Mutating a nanobody against an archaeal lipoate-protein ligase

The target, an archaeal lipoate-protein ligase or possibly one domain of it: MKKEVTTKKAGGKLLRVKVDYTGDTINNVVLGGDFFMHPEEKIEELENSLKNTKVADVKKRVYEVVDGVVLYGVDADTIVESVLEAAK

The starting binder, a 123-residue nanobody: QVQLQESGGGLVQAGDSLRLSCAASGRSISDFYMGWFRQAPGKEREFVAASARKNYYADSVKGRFTISRNNAKNTVYLQMNSLKPEDTAVYYCVAAEYTPNGGPSFFEDTDYWGQGTQVTVSS

Folding the sequences together gives this model.
Amino acid sequence: MKKEVTTKKAGGKLLRVKVDYTGDTINNVVLGGDFFMHPEEKIEELENSLKNTKVADVKKRVYEVVDGVVLYGVDADTIVESVLEAAK
Amino acid sequence: QVQLQESGGGLVQAGDSLRLSCAASGRSISDFYMGWFRQAPGKEREFVAASARKNYYADSVKGRFTISRNNAKNTVYLQMNSLKPEDTAVYYCVAAEYTPNGGPSFFEDTDYWGQGTQVTVSS
Repeated sequence: MKKEVTTKKAGGKLLRVKVDYTGDTINNVVLGGDFFMHPEEKIEELENSLKNTKVADVKKRVYEVVDGVVLYGVDADTIVESVLEAAK
Repeated sequence: QVQLQESGGGLVQAGDSLRLSCAASGRSISDFYMGWFRQAPGKEREFVAASARKNYYADSVKGRFTISRNNAKNTVYLQMNSLKPEDTAVYYCVAAEYTPNGGPSFFEDTDYWGQGTQVTVSS
């Protein structure tokens, strides 16, 4: 299954999440939109960390990657919620 | 609410130092993640430094800039050493509400921003 979710938290930037999933397993995630993540290479690291991942593990993996980053226009919980919504 | 007022910007030569100040009123800076962003003409506002549970720095300023706080003066500082022409920008101070998980998140519309101070570095 492939699904896309577009989210904008009030006062934030656009977050676009594309998920390719089978049952409760996320095969691949693509993050896009107008938000910023520093260091910028952490976007790809986050996408890679979610490859072949159980839906139940998404929150933990997102938090682990973003512990070392500064976000602008989005927060960690919005990323988690958007990935989970896209995998429904 | 918190109000932020930047100062200390100016025109300097490459290699010089400047210290920016961000004086806060209304609430204590100890309640916030504090940060500095900058914006050059025609570019998006970009991250410079943040003071949270630890200090964060953009790669382009690491080793040259230092963020610090003086809670008694309710003021945040950005010490800028070895300035380069590419550091030319309007520098903005920002305060974001503390969250317990992850690194800091800053929001253009819902966080508290100063009006900015211009830093110009000539060769």

The site on the target centers on a short strand, V70, L71 and Y72. Around it lie the loops K9 to K13, D67 to V69 and G73 to D75, the helix residues Y63, V66 and A76, and F36 and H38 on another strand. The nanobody lays its CDR3 loop along the central strand, while its framework residues F37 and W113 meet the target's Y72, and its F47 covers F36, H38 and V70. Numbering runs sequentially along each chain and follows no antibody scheme.

All structures and binding effects here are computed from modelled interfaces, and none is measured. Each round mutates the parent, meaning the best design so far, and is compared with it.

The first round is P104I, in CDR3, and the variant is expected to bind more strongly than the parent. The binder's proline rests against the target's V70 and makes a backbone hydrogen bond with L71. Isoleucine keeps both and adds a backbone bond to V69. Proline has no amide hydrogen to donate, so replacing it probably lets the loop pair more fully with the target's backbone. P104I is carried forward.

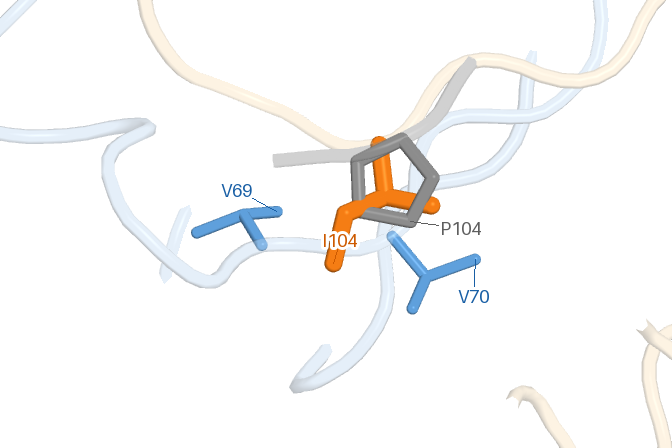
P104I beside the target's V69 and V70, with the old side chain in gray, the new one in orange and target residues in blue. The close-ups each come from a single predicted structure, whose polar contacts are dashed; the description keeps to bonds found in a majority of the models.

F107V, further along CDR3, renders the binder less potent in the prediction. The phenylalanine spans two target loops, touching K9, G12, G73, V74 and D75, whereas valine reaches only G11 and G73. The binder's S105 gains a contact with L71, but its E108 loses a salt bridge to K13. Valine seems too small for this space, and F107 stays.

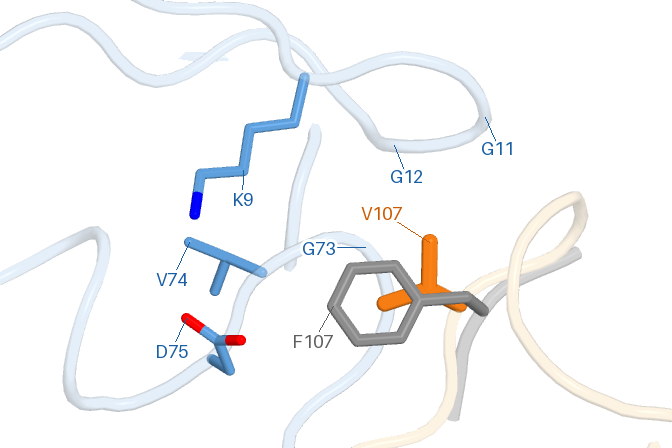
F107V among the target's K9, G11, G12, G73, V74 and D75.

Introducing G102K into CDR3 leaves predicted affinity about where it is. The glycine only grazes the target's V66 and D67. Lysine reaches Y63 and forms a salt bridge with D77, while the binder's N101 loses its own contact with Y63. That trade may cancel out, and exposed salt bridges often add little. The parent is unchanged.

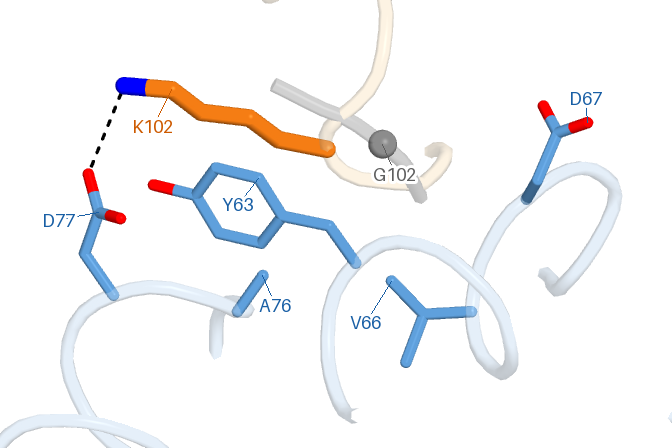
G102K with the target's Y63, V66, D67, A76 and D77.

Predicted affinity goes up with D109G. This CDR3 aspartate leans on the target's G11, and the glycine replacing it makes a backbone hydrogen bond with the same residue. Having no side chain plausibly lets the two main chains approach at a suitable angle. D109G joins P104I in the parent.

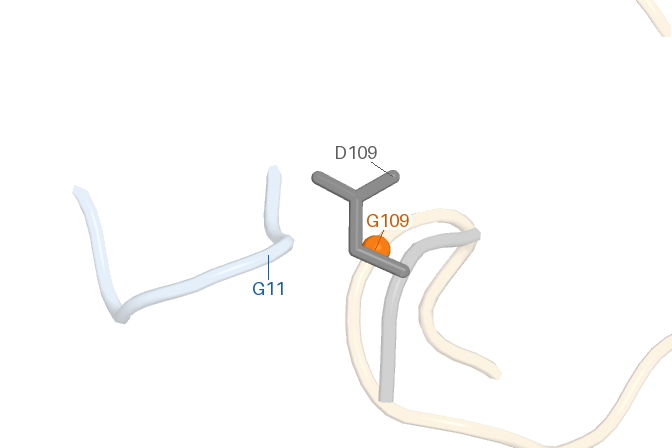
D109G next to the target's G11.

At the same position, G109S is expected to bind more weakly than the parent. The backbone bond disappears, and serine hardly touches the target's G11. Neither serine nor aspartate makes that bond, which suggests it depends on glycine's small size or backbone freedom. G109 is retained.

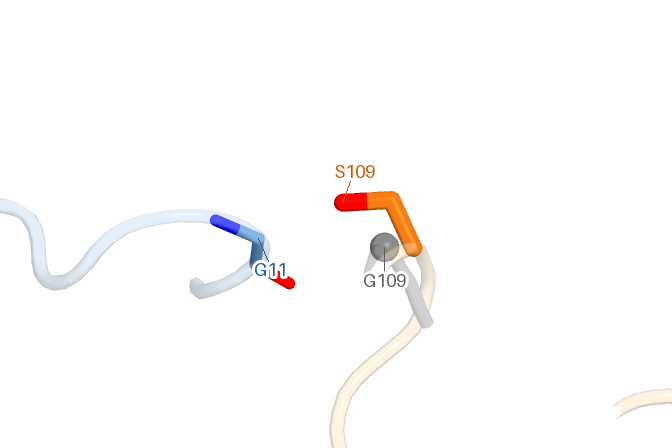
G109S next to the target's G11.

Y57R, in CDR2, makes the modelled binder neither more nor less potent. The tyrosine has a hydrogen bond to the target's H38 involving the backbone, and arginine has no lasting target contact. That bond apparently contributes little. The parent keeps Y57.

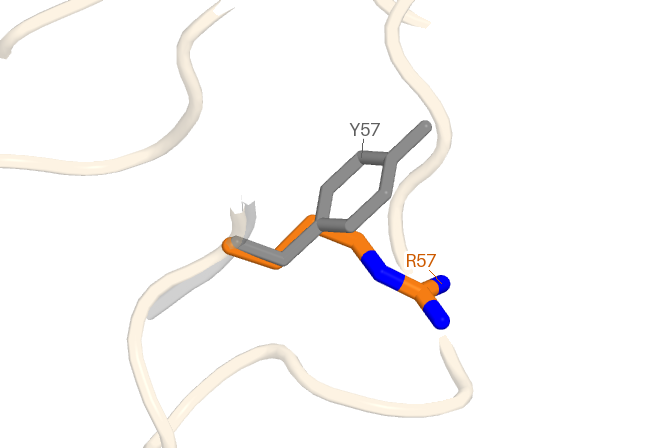
Y57R, with no target residue near enough to be drawn.

Introducing N101G/F107L into CDR3 lowers predicted affinity. The binder's N101 lies against the target's Y63, while glycine only brushes Y63 and V66. Leucine at 107 holds on to K9, G73 and V74 but gives up G11, G12 and D75, and the framework's R45 picks up Y72. Both mutated positions lose contact, so either could be responsible, and neither mutation is kept.

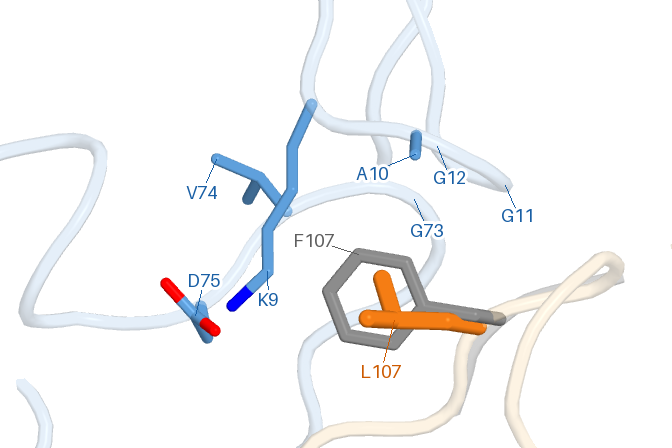
F107L among the target's K9 to G12 and G73 to D75.

For N101S/F107I, predicted affinity stays about the same. Serine preserves the contact with the target's Y63. Isoleucine touches G11, G73 and V74, covering less than phenylalanine, and the binder's E108 again loses its salt bridge to K13. An aromatic ring at 107 is therefore dispensable, at least alongside S101, and the bridge looks optional too. The contacts don't explain why this pair fares better than the previous one. The parent stands.

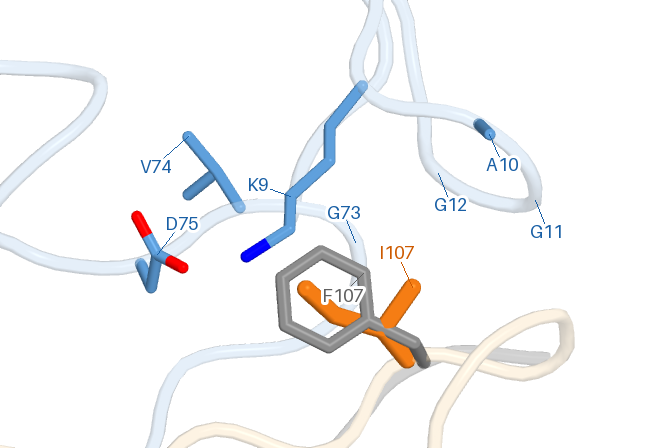
F107I among the target's K9 to G12 and G73 to D75.

The G102I/S105G variant is expected to bind far more weakly than the parent. In the parent, the binder's G102 now makes a backbone hydrogen bond with the target's G68, and S105 bonds to the backbone of V74 while resting on D75. The variant cannot be placed on the target with confidence, so there are no new contacts to read. A branched residue could strain the loop at 102, or glycine could loosen it at 105. Both mutations are dropped.

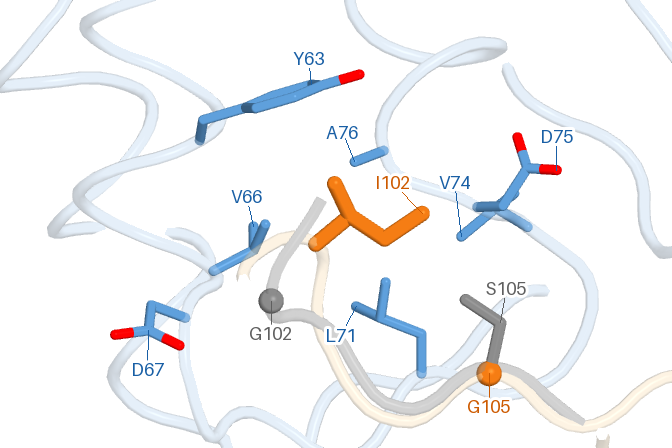
G102I/S105G with the target's Y63, V66, D67, L71, V74, D75 and A76.

I104L renders the binder less potent in the model. Leucine keeps the backbone bonds to the target's V69 and L71 and the contact with V70, but misses G68, which isoleucine touches in the current parent. The two side chains are the same size, so shape is the likely difference. Isoleucine branches next to the backbone, which also suits an extended, strand-like conformation. I104 stays.

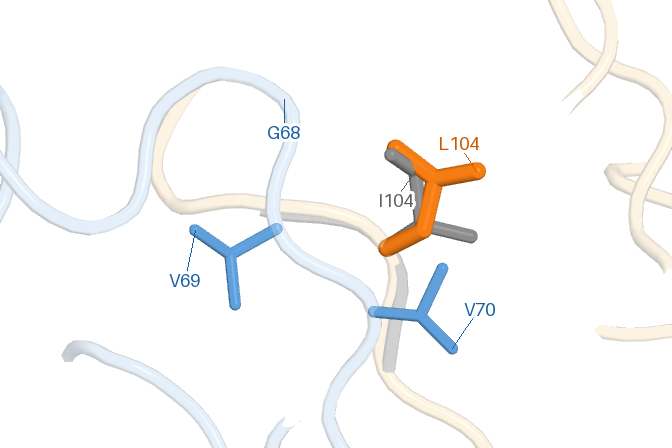
I104L against the target's G68, V69 and V70.

Introducing I104S lowers predicted affinity sharply. Both backbone bonds survive, but the small polar side chain touches neither G68 nor V70 on the target. Leucine loses some of this packing and serine loses all of it, in step with their outcomes. Backbone pairing alone seems insufficient without a hydrophobic side chain over V70, and the parent again keeps I104.

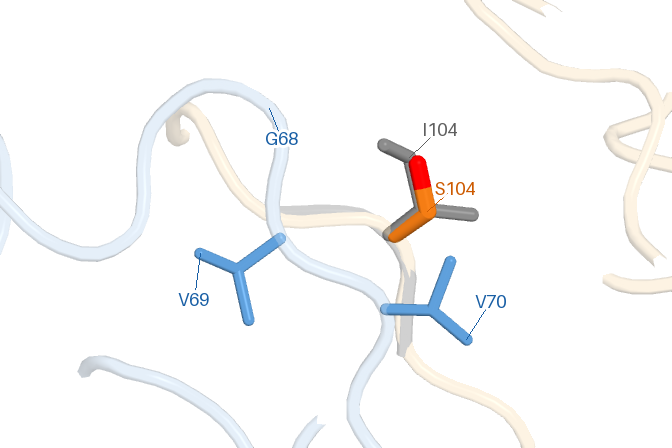
I104S against the target's G68, V69 and V70.

Predicted affinity falls steeply with S105L. Leucine trades the serine's hydrogen bond to the target's V74 backbone for contact with L71, and still touches D75. The lost bond may matter, but leucine is also much bulkier and could crowd a spot where the two chains run close together. The mutation is not kept.

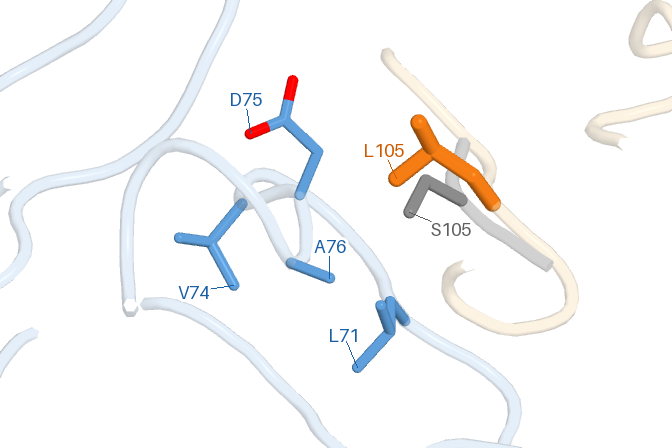
S105L beside the target's L71, V74, D75 and A76.

The P100E/S105V variant, with both mutations in CDR3, is expected to bind more strongly than the parent. Position 100 has no persistent target contact as either proline or glutamate. Valine at 105 gives up the bond to the target's V74 and touches L71 and D75, just as leucine does, so losing that bond is unlikely to explain leucine's result by itself. Valine may fit where leucine crowds, or E100 may help indirectly through the loop's shape, and this round cannot separate the two. Both enter the parent.

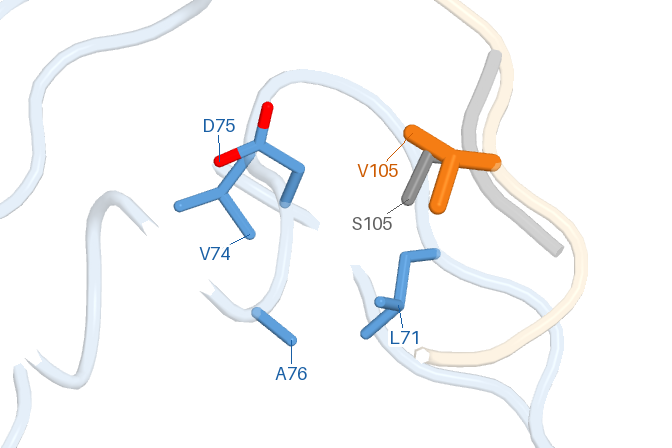
S105V beside the target's L71, V74, D75 and A76.

Y56T, in CDR2, leaves the binder about equally potent in the prediction. Tyrosine lies against the target's G68 and V70, whereas threonine merely skims these and H38. The binder's I104 also loses touch with G68. These contacts seem to be worth little, which cautions against blaming the I104L result on G68 alone. Y56 remains.

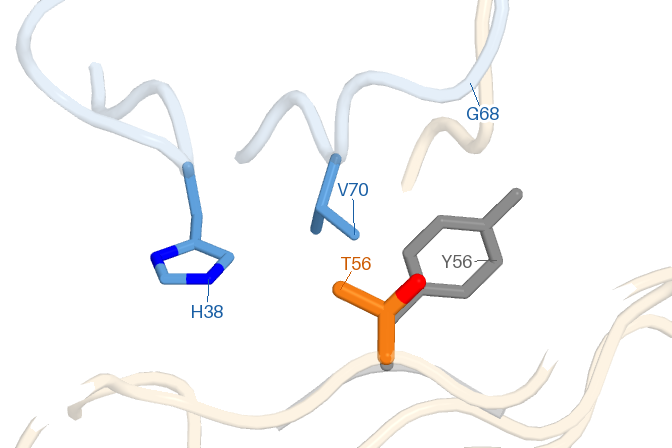
Y56T near the target's H38, G68 and V70.

Introducing V105I lowers predicted affinity by a wide margin. Isoleucine touches the same target residues as valine, L71 and D75, so the contacts alone offer no explanation. Taken with S105L, though, the result suggests a tight size limit, with room for serine or valine but not for one more carbon. V105 stays.

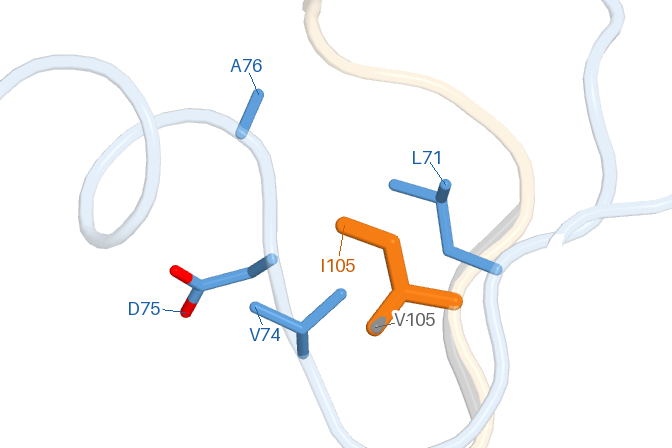
V105I beside the target's L71, V74, D75 and A76.

Predicted affinity rises with G103A. In the parent, this CDR3 glycine sits only loosely near the target's V66 and V69. Alanine settles against V66, and the neighboring G102 regains its backbone bond with G68. The methyl group probably fills a small hydrophobic gap and may steady the loop as well. G103A is carried forward.

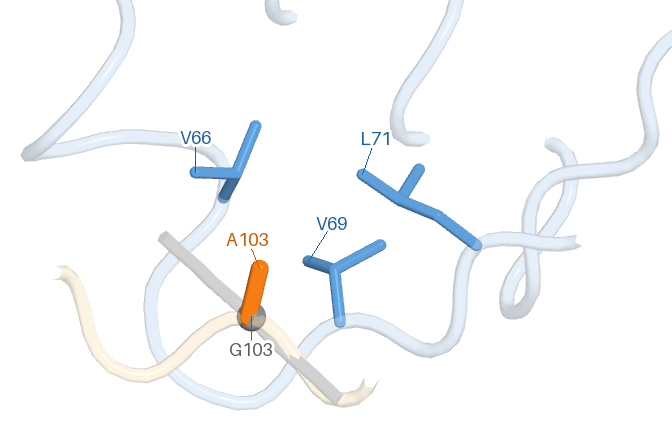
G103A with the target's V66, V69 and L71.

The G102E/F106Y variant is expected to bind much more weakly than the parent. Before the change, the binder's G102 bonds to the target's G68, and F106 covers V70 while making backbone bonds with L71 and G73. Afterward, no reliable bound arrangement emerges. Glutamate might be repelled by the target's nearby D67, or tyrosine's hydroxyl might lack room or a partner. Since lysine at 102 is tolerated in an earlier parent, glycine there cannot be assumed essential. Neither mutation is kept.

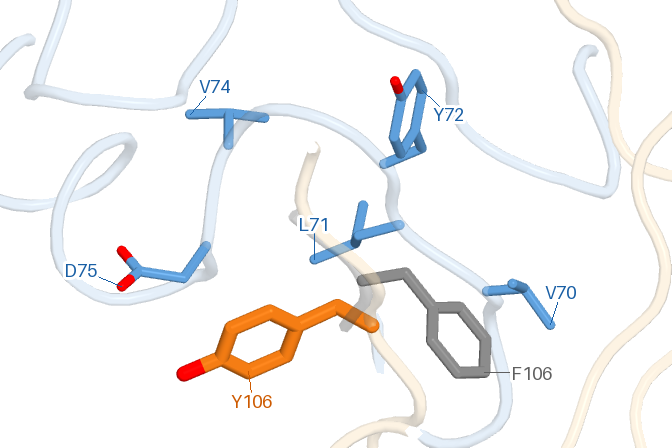
F106Y with the target's V70, L71, Y72, V74 and D75.

Y98P, early in CDR3, makes the modelled binder no more and no less potent. Neither residue keeps steady contact with the target, which fits the neutral result. Elsewhere, the binder's R53 gains a salt bridge with the target's D67, without evident benefit. The parent is unchanged.

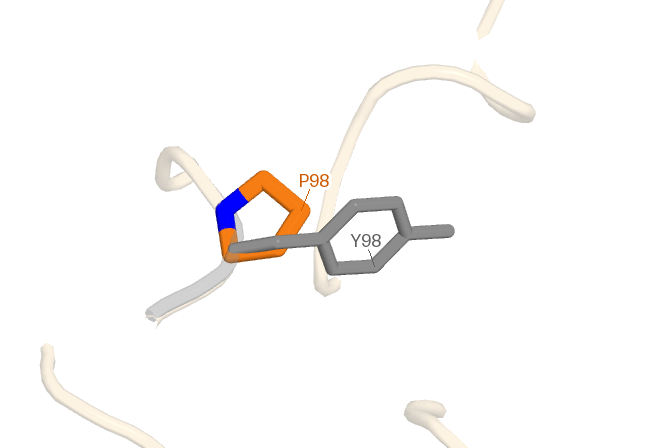
Y98P, with no target residue near enough to be drawn.

Introducing F106I into CDR3 brings a large drop in predicted affinity. Isoleucine keeps the backbone bonds to the target's L71 and G73, but its side chain meets Y72 instead of V70. The binder's F47 also loses V70, its Y56 loses G68 and V70, and its D59 comes close to the like-charged E40. New contacts from the binder's Y33 to V70 and A103 to L71 do not compensate. The phenyl ring appears to organize the packing around V70, and F106 is retained.

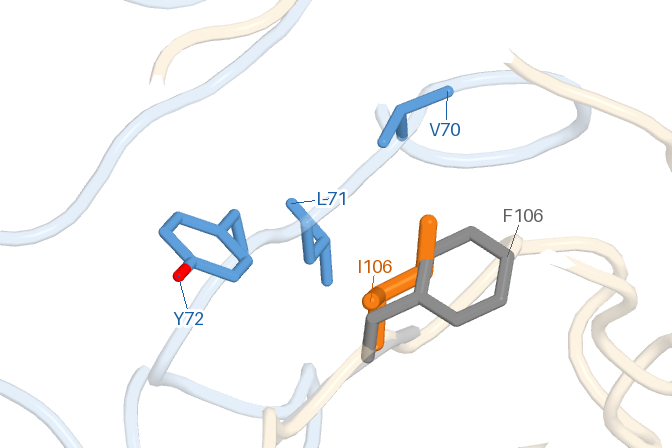
F106I with the target's V70, L71 and Y72.

The best design overall carries P100E/G103A/P104I/S105V/D109G. It is predicted to bind far more strongly than the starting nanobody, and its interface is modelled with confidence.

Its sequence: QVQLQESGGGLVQAGDSLRLSCAASGRSISDFYMGWFRQAPGKEREFVAASARKNYYADSVKGRFTISRNNAKNTVYLQMNSLKPEDTAVYYCVAAEYTENGAIVFFEGTDYWGQGTQVTVSS

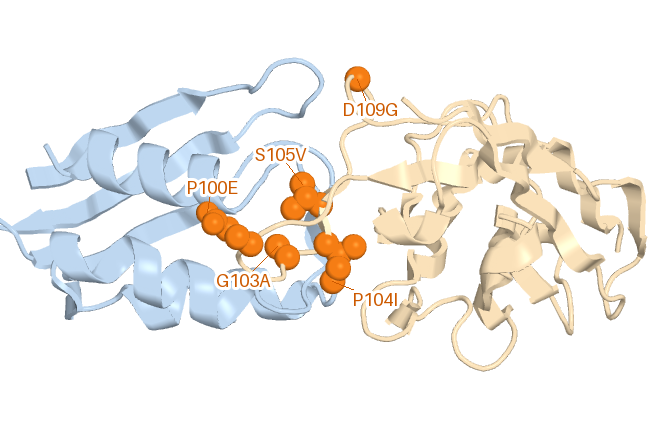
The whole final complex, with the target in pale blue, the binder in pale orange and side chains that differ from the start as orange spheres.

For this target, the predictions favor a CDR3 that pairs its backbone with G68, V69, L71 and G73 and brings closely fitted hydrophobic side chains along with it. On the binder, that means alanine at 103 against the target's V66, isoleucine at 104 and phenylalanine at 106 over V70, and a residue no larger than valine at 105 beside L71 and D75. Position 107 suits a large hydrophobic residue between the target's G11 and G73 loops, and 109 suits a glycine that can bond to G11. The framework's F37, F47 and W113 complete the interface, though no round tests them.

The predictions disfavor proline, leucine or serine at 104, leucine or isoleucine at 105, isoleucine at 106, valine at 107, and aspartate or serine at 109. The substitutions tried at 56, 57 and 98 change little, and new salt bridges to the target's D67 or D77 bring no clear gain. What the models reward most consistently is backbone pairing combined with side chains of the proper size and shape.